Designing a nanobody against FlaG

The target is the flagellar biosynthesis protein FlaG from an unclassified Thermofilum, or possibly one domain of it.

Target sequence: MLAYIWIIGYQGTLTQQASAQQLQERIKIEAVGYSGTNLDVYIRNIGDIQVTIDAVYVINPDGSVNNYVSSLGATLTPGQMGTIQVSGVTLTAGNTYVVKVVTAKGTEATYTWTYRT

The binder is a 125-residue nanobody, numbered sequentially rather than by an antibody scheme.

Starting design: DVQLVESGGGLVQPGGSLRLSCAASGRTFSDYAMGWFRQAPGKEREFVVAITSDGSPTDAVSLEGRFTISRDNAKNTVYLQINSLRPEDTAVYYCASIRRRDGVLVIFDDPDTYWGQGTLVTVSS

This is the structural model for those sequences.
């Protein structure tokens, strides 16, 4: 009796978590590329709903912002991929940086990366 | 306009290697970033790796280091070296030119993105 009740409750929780995940924005940073003073960020909508990309930040090892772009207002439908260039980026080889993408609704994706030449 | 032609696909056994080529013609190749994408049957096209116009490859950590991109701007050609091939690597591989605009998100099915017709890689014993 008790084992069945526990199993039924556990299955209910998993079903609710799965349903909530289907309603969430899901974005992925697929890759970054650095050349000159430009960081190219490759972004894909891996979720089931449309997202609007608002900003991309490049974050230094000390947590400060290296540079960013904002107010992009760019829409990715499910499965769509795009690229955005952040200019004026100065990176030092051997340092670890964080790239952060933010949607208009506030969903964040991050990519931690050590720049090497 | 840029025309892209992929080659080098074929049937290969697991654990093998292939080198794909993407020959570009038309306007100046050296002004474009280039990328490789793949599409397995019944699946959506997925990003593999890209390389900047000056030859700096993107970090493709999700591919476990098995995929290496390079370019030869004198030959207008991009290469994809695929090592330790697995059955799940079976797909049509596409080469794409990628034009960037500062401060603008460029969607890959945008009219300014040029695609090749693809080359089939089949990994089976």
């Amino acid at each position: 009796m008790l084992a069945y009740i526990w199993i039924i409750g556990y299955q209910g929780t998993l079903t609710q978590q799965a349903s909530a995940q289907q309603l969430q924005e899901r974005i992925k940073i697929e890759a970054v590329g650095y050349s000159g003073t430009n960081l190219d960020v490759y972004i894909r909508n891996i979720g089931d709903i449309q997202v609007t990309i608002d900003a991309v930040y490049v974050i230094n090892p000390d947590g400060s912002v290296n540079n960013y772009v904002s107010s992009l207002g760019a829409t990715l439908t499910p499965g769509q991929m795009g690229t955005i260039q952040v200019s004026g980026v100065t990176l030092t080889a051997g340092n670890t940086y964080v790239v952060k993408v933010v949607t208009a609704k506030g969903t964040e994706a991050t990519y931690t990366w050590t720049y090497r030449t | 306009d840029v025309q892209l032609v992929e080659s080098g696909g074929g049937l290969v056994q697991p654990g093998g290697s292939l080198r794909l080529s993407c020959a570009a013609s038309g306007r100046t190749f050296s002004d474009y970033a280039m990328g490789w994408f793949r599409q397995a049957p019944g699946k959506e096209r997925e990003f593999v790796v890209a390389i900047t116009s000056d030859g700096s490859p993107t970090d493709a950590v999700s591919l476990e280091g098995r995929f290496t991109i390079s370019r030869d701007n004198a030959k207008n050609t991009v290469y994809l070296q695929i090592n330790s091939l697995r059955p799940e690597d079976t797909a049509v591989y596409y080469c794409a030119s990628i034009r960037r605009r500062d401060g603008v998100l460029v969607i890959f099915d945008d009219p300014d993105t040029y695609w090749g017709q693809g080359t089939l890689v089949t990994v089976s014993s």

The site lies mostly on strands. The binder's CDR2 loop sits near target residues A31 to S35, Y111 and W113, while CDR3 runs along the target from Q80 to S87. All structures and outcomes here come from computer prediction, with no experimental check. Each trial alters the working design, the best one so far.

1. With R101V in CDR3, would the binder hold the target more firmly? Yes, much more firmly, the prediction says. Arginine has no steady contact, and valine only grazes target Q85. Nearby, however, binder D102 gains a hydrogen bond to the backbone of target S87, and binder G103 pairs backbones with target Q85. Valine favors extended backbones, so it may help the loop lie along the strand. The change is kept.

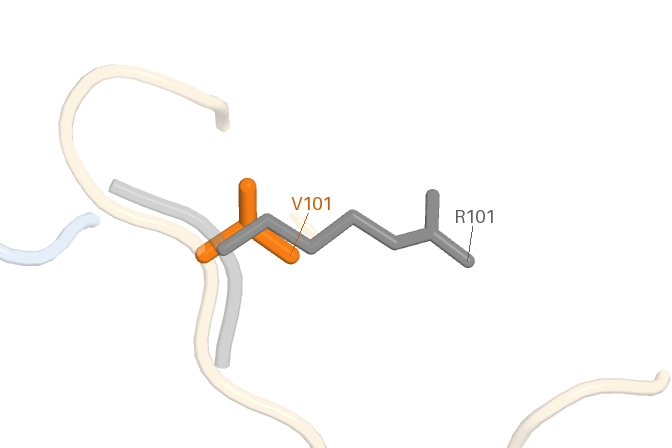
R101V, with no target residue near enough to draw; close-ups show old side chains in gray, new ones in orange and target residues in blue. Throughout, dashed lines are the polar contacts of just the one model drawn; a bond that most other predictions lack is treated as absent in the text.

2. Does D102T in CDR3 leave binding intact? Yes, predicted binding is essentially untouched. Aspartate hydrogen-bonds to target S87, including its backbone, whereas threonine bonds to target Q85. The exchange appears even, and the working design keeps D102.

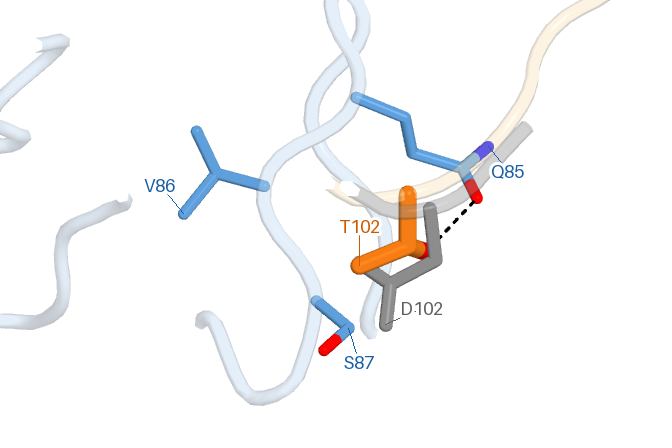
D102T beside target Q85, V86 and S87.

3. What does F108L in CDR3 do to binding strength? Predicted strength is about the same. Leucine gives up the ring's packing on target Y42 and T83, but still rests on M81 and G82 and pairs backbones with M81. The ring seems dispensable, though F108 stays.

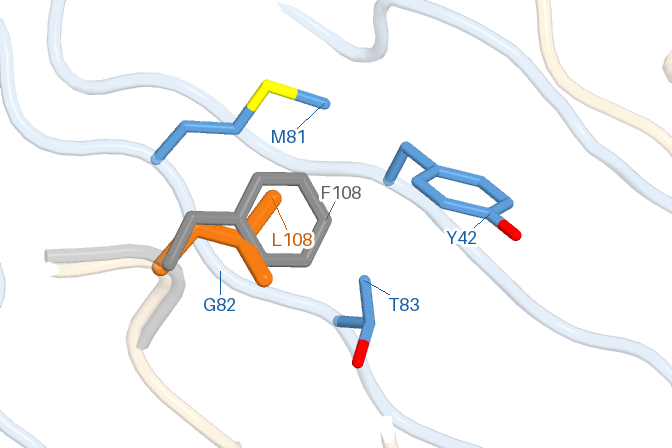
F108L with target Y42, M81, G82 and T83.

4. Should we expect G103D in CDR3 to alter binding? Yes, it is predicted to be far worse. Glycine's backbone bond with target Q85 disappears, and aspartate finds no steady partner. The binder shifts, and CDR2 loses contact with target S35 and its bond to Y111. The loop may need glycine's backbone freedom here, and G103 remains.

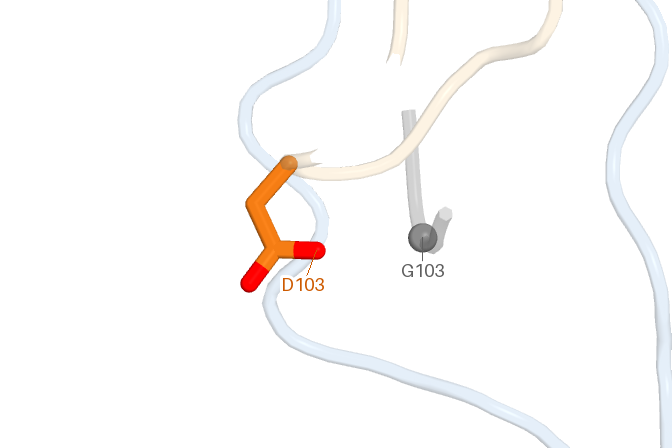
G103D, with the old binder laid onto the new pose and no target residue near enough to draw.

5. Do I98R and V106R, together in CDR3, help or harm? They harm predicted binding badly. Isoleucine's packing on target Y42 is lost, and R98 has no steady contact, while R106 retains valine's backbone bond with target T83. Long, charged side chains may fit poorly here, but we cannot tell which change is responsible. Neither is kept.

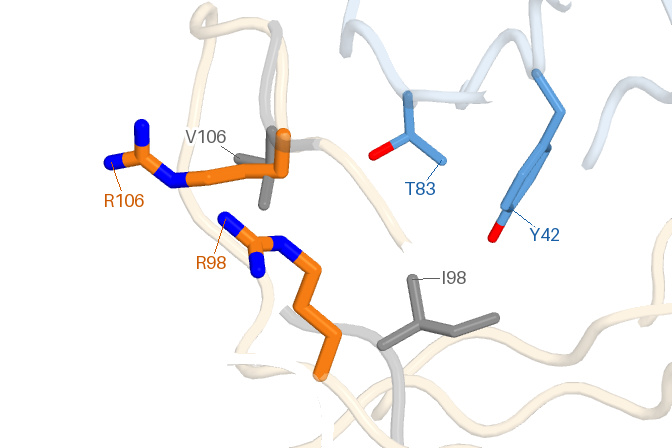
I98R and V106R near target Y42 and T83.

6. Does D59E in CDR2 weaken binding? Yes, greatly, according to the prediction. Glutamate preserves the backbone pairing with target V32, but loses aspartate's hydrogen bonding to target Y111 and packing on W113. CDR3 also loses backbone bonding to target Q85 and S87. The charge is unchanged, so the extra length probably matters. D59 stays.

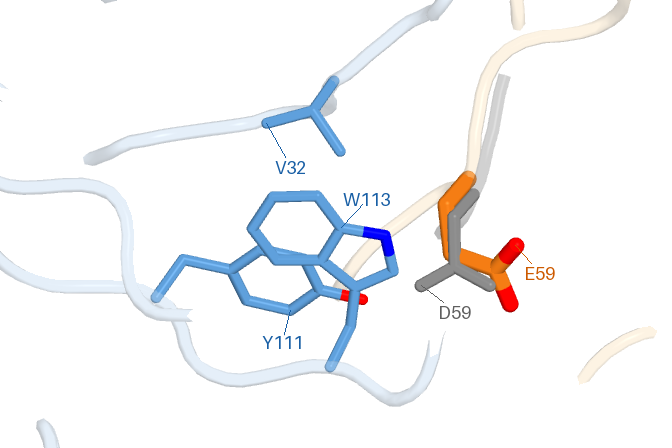
D59E beside target V32, Y111 and W113.

7. With R100G and I107L in CDR3, would the binder hold on more firmly? Yes, a firmer hold is predicted. Glycine gives up arginine's salt bridge with target D40, and leucine keeps isoleucine's packing on target Q80 but not L76. Meanwhile, the backbones of binder A60 and D102 gain hydrogen bonds to target Y111 and Q85, respectively. The binder may settle better overall, though neither change can take the credit alone. Both enter the working design.

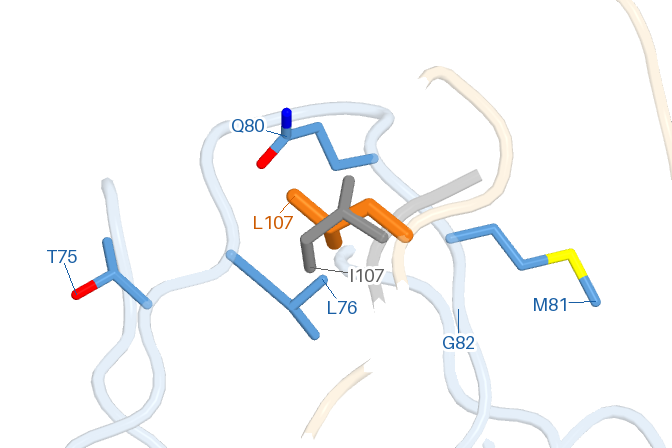
I107L with target T75, L76, Q80, M81 and G82.

8. Does L105Y in CDR3 leave binding intact? No, predicted binding is severely impaired. Leucine nestles against target A74, L76, G82 and I84, whereas with tyrosine the binder cannot be placed reliably. That largely hydrophobic patch may lack room for a hydroxyl-bearing ring. L105 is retained.

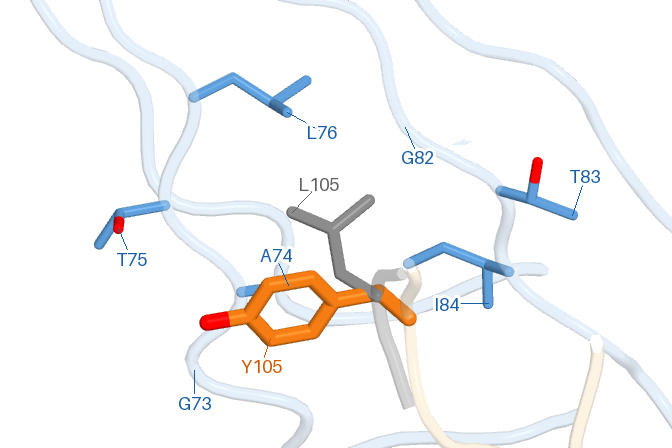
L105Y near target A74, L76, G82 and I84.

9. How do I98M and G103Y in CDR3 affect binding strength? Predicted strength falls sharply. Methionine loses isoleucine's packing on target Y42. Tyrosine forfeits glycine's backbone bond with target Q85 and only brushes V69, L72, I84 and Q85. The binder shifts, pulling CDR2 off target G33 and S35. The resemblance to G103D points toward position 103, although I98M may contribute. Both are dropped.

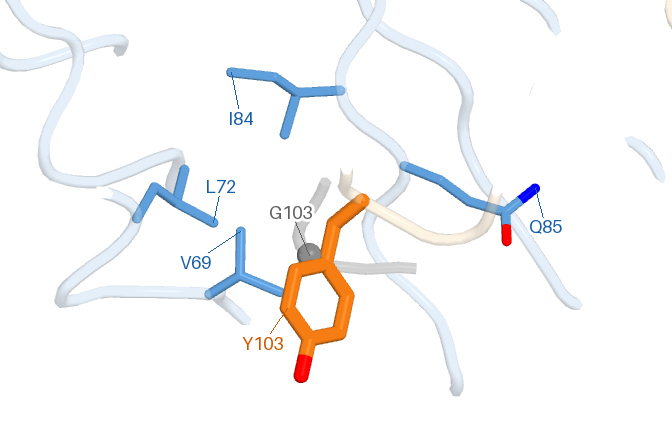
G103Y with target V69, L72, I84 and Q85.

10. Should we expect L105S in CDR3 to alter binding? Yes, the prediction is much worse. Small, polar serine makes no steady contact with the patch that leucine covers, and the binder shifts, again losing target G33 and S35. Taken with L105Y, this suggests a need for a medium-sized hydrophobic side chain. Leucine stays.

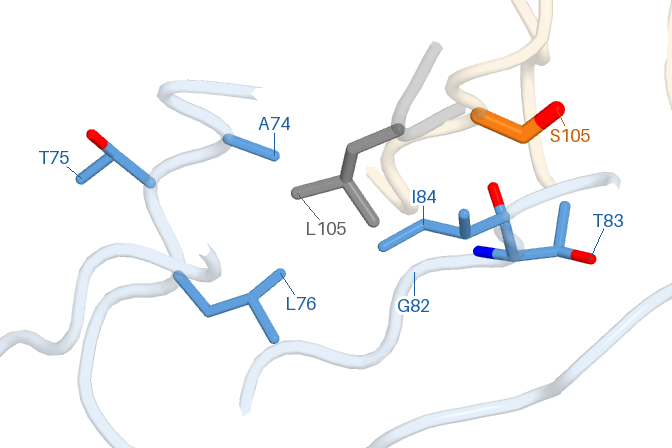
L105S near target A74, L76, G82 and I84.

11. Does D102T help or harm, now that the working design carries R100G and I107L? It helps predicted binding. Threonine keeps aspartate's backbone bond to target Q85 and packing on S87, and trades hydrogen bonding to S87 for further bonding to Q85. A similar trade is neutral in trial 2, so its value seems to depend on the surrounding loop. The change is kept.

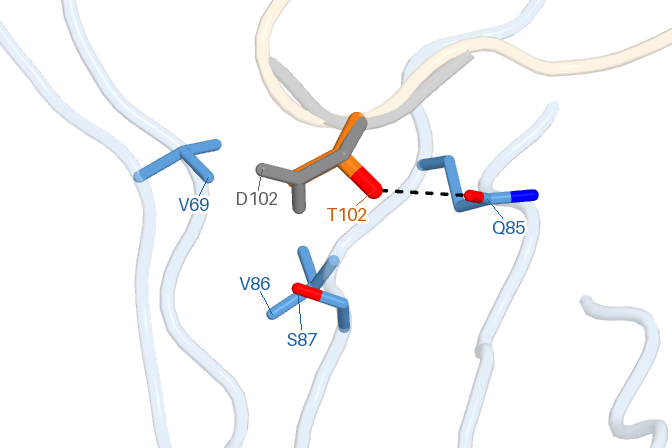
D102T with target V69, Q85, V86 and S87.

12. Does I98L in CDR3 weaken binding? Yes, predicted binding is weaker. In this working design isoleucine packs on target T83, while leucine meets target Y42 instead. The contacts alone do not explain the loss, though isoleucine's branching near the backbone may support the base of the loop. I98 remains.

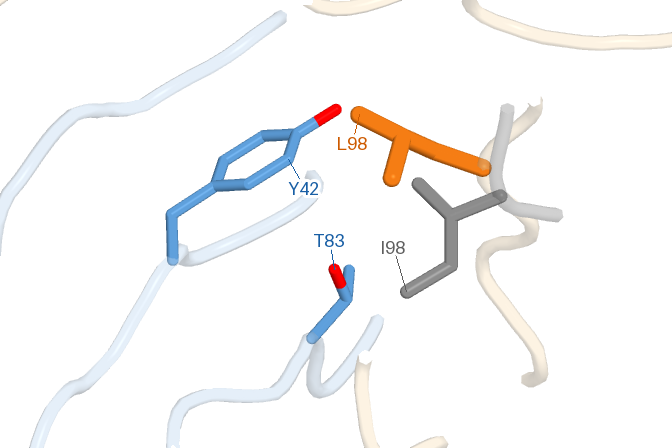
I98L beside target Y42 and T83.

13. With F108I in CDR3, would the binder hold on more firmly? No, it is predicted to hold about as firmly as before. Isoleucine keeps the packing and backbone bond with target M81 but loses target Y42, and binder D109 stops bonding to target Q80. As with F108L, the M81 contacts appear to suffice. F108 stays.

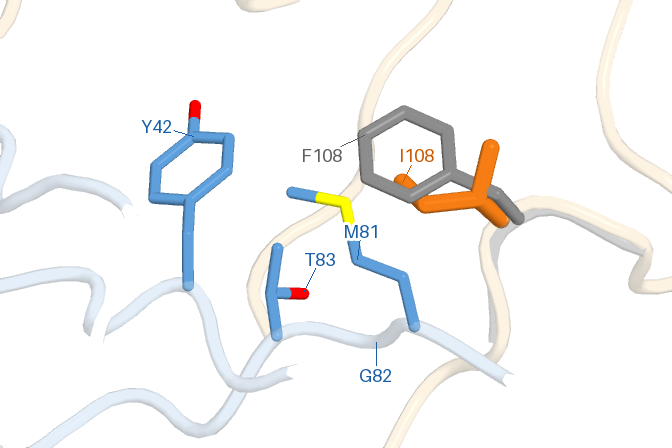
F108I with target Y42, M81, G82 and T83.

14. Do T58L in CDR2 and T102F in CDR3 leave binding intact? No, they greatly impair predicted binding. T58 lies against target A31, V32 and G33, but leucine meets E30, Y42 and M81 in a shifted pose. F102 packs on target V69 and S87 while losing threonine's hydrogen bonding to Q85. Binder F47 also comes off target E30 and A31. Either larger side chain could be displacing the binder, and neither is kept.

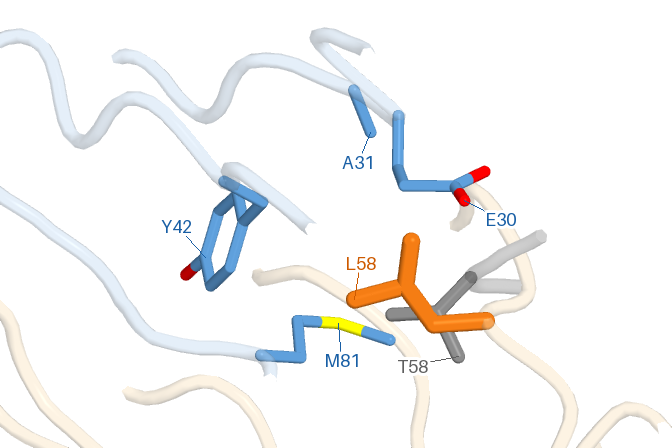
T58L near target E30, A31, Y42 and M81, with the old binder laid onto the new pose.

15. What do D54S and D59V in CDR2 do to binding strength? Predicted strength drops steeply. S54 loses aspartate's hydrogen bond to target S35. V59 still pairs backbones with target V32 and packs on Y111 and W113, but loses the hydrogen bond to Y111, as does binder A60. Packing seems a poor substitute for this polar network, though the changes are not tested separately. Both aspartates stay.

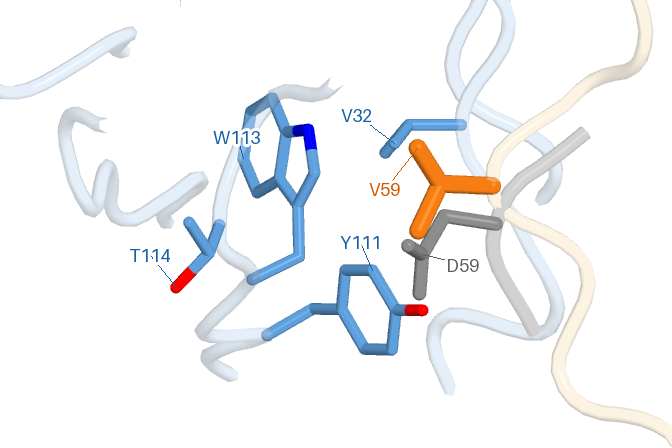
D54S and D59V's trial, showing position 59 with target V32, Y111, W113 and T114.

The best design is the one from trial 11, carrying R100G, R101V, D102T and I107L. It is predicted to bind far better than the start, with a confidently modelled interface.

Final design: DVQLVESGGGLVQPGGSLRLSCAASGRTFSDYAMGWFRQAPGKEREFVVAITSDGSPTDAVSLEGRFTISRDNAKNTVYLQINSLRPEDTAVYYCASIRGVTGVLVLFDDPDTYWGQGTLVTVSS

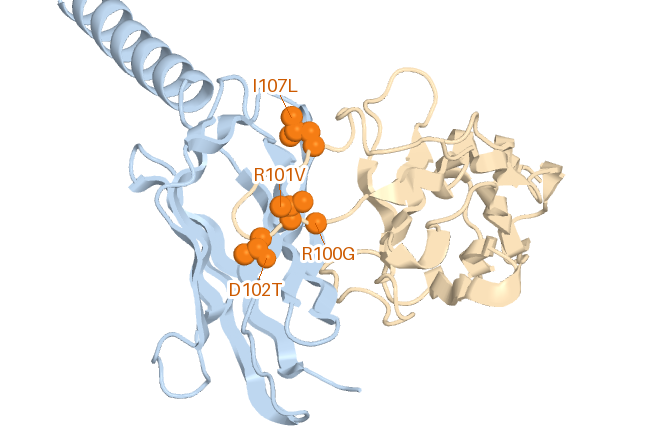
The final complex, with the target pale blue, the binder pale orange and side chains that differ from the start as orange spheres.

What does this target want? The predictions favor a CDR3 that lies along its strand, with binder positions 103, 106 and 108 pairing backbones with target Q85, T83 and M81. They favor glycine at 103, leucine at 105 against target A74, L76 and I84, and isoleucine at 98. Valine suits 101, and threonine suits 102 once G100 and L107 are present. Position 108 accepts phenylalanine, leucine or isoleucine, and the salt bridge to target D40 is expendable.

In CDR2, the predictions favor aspartate at 59, bonding to target Y111. D54 and T58 are also worth keeping, though each is changed only alongside another position. The things to avoid are a side chain at 103, a bulky ring or small polar residue at 105, extra length at 59, and paired arginines at 98 and 106.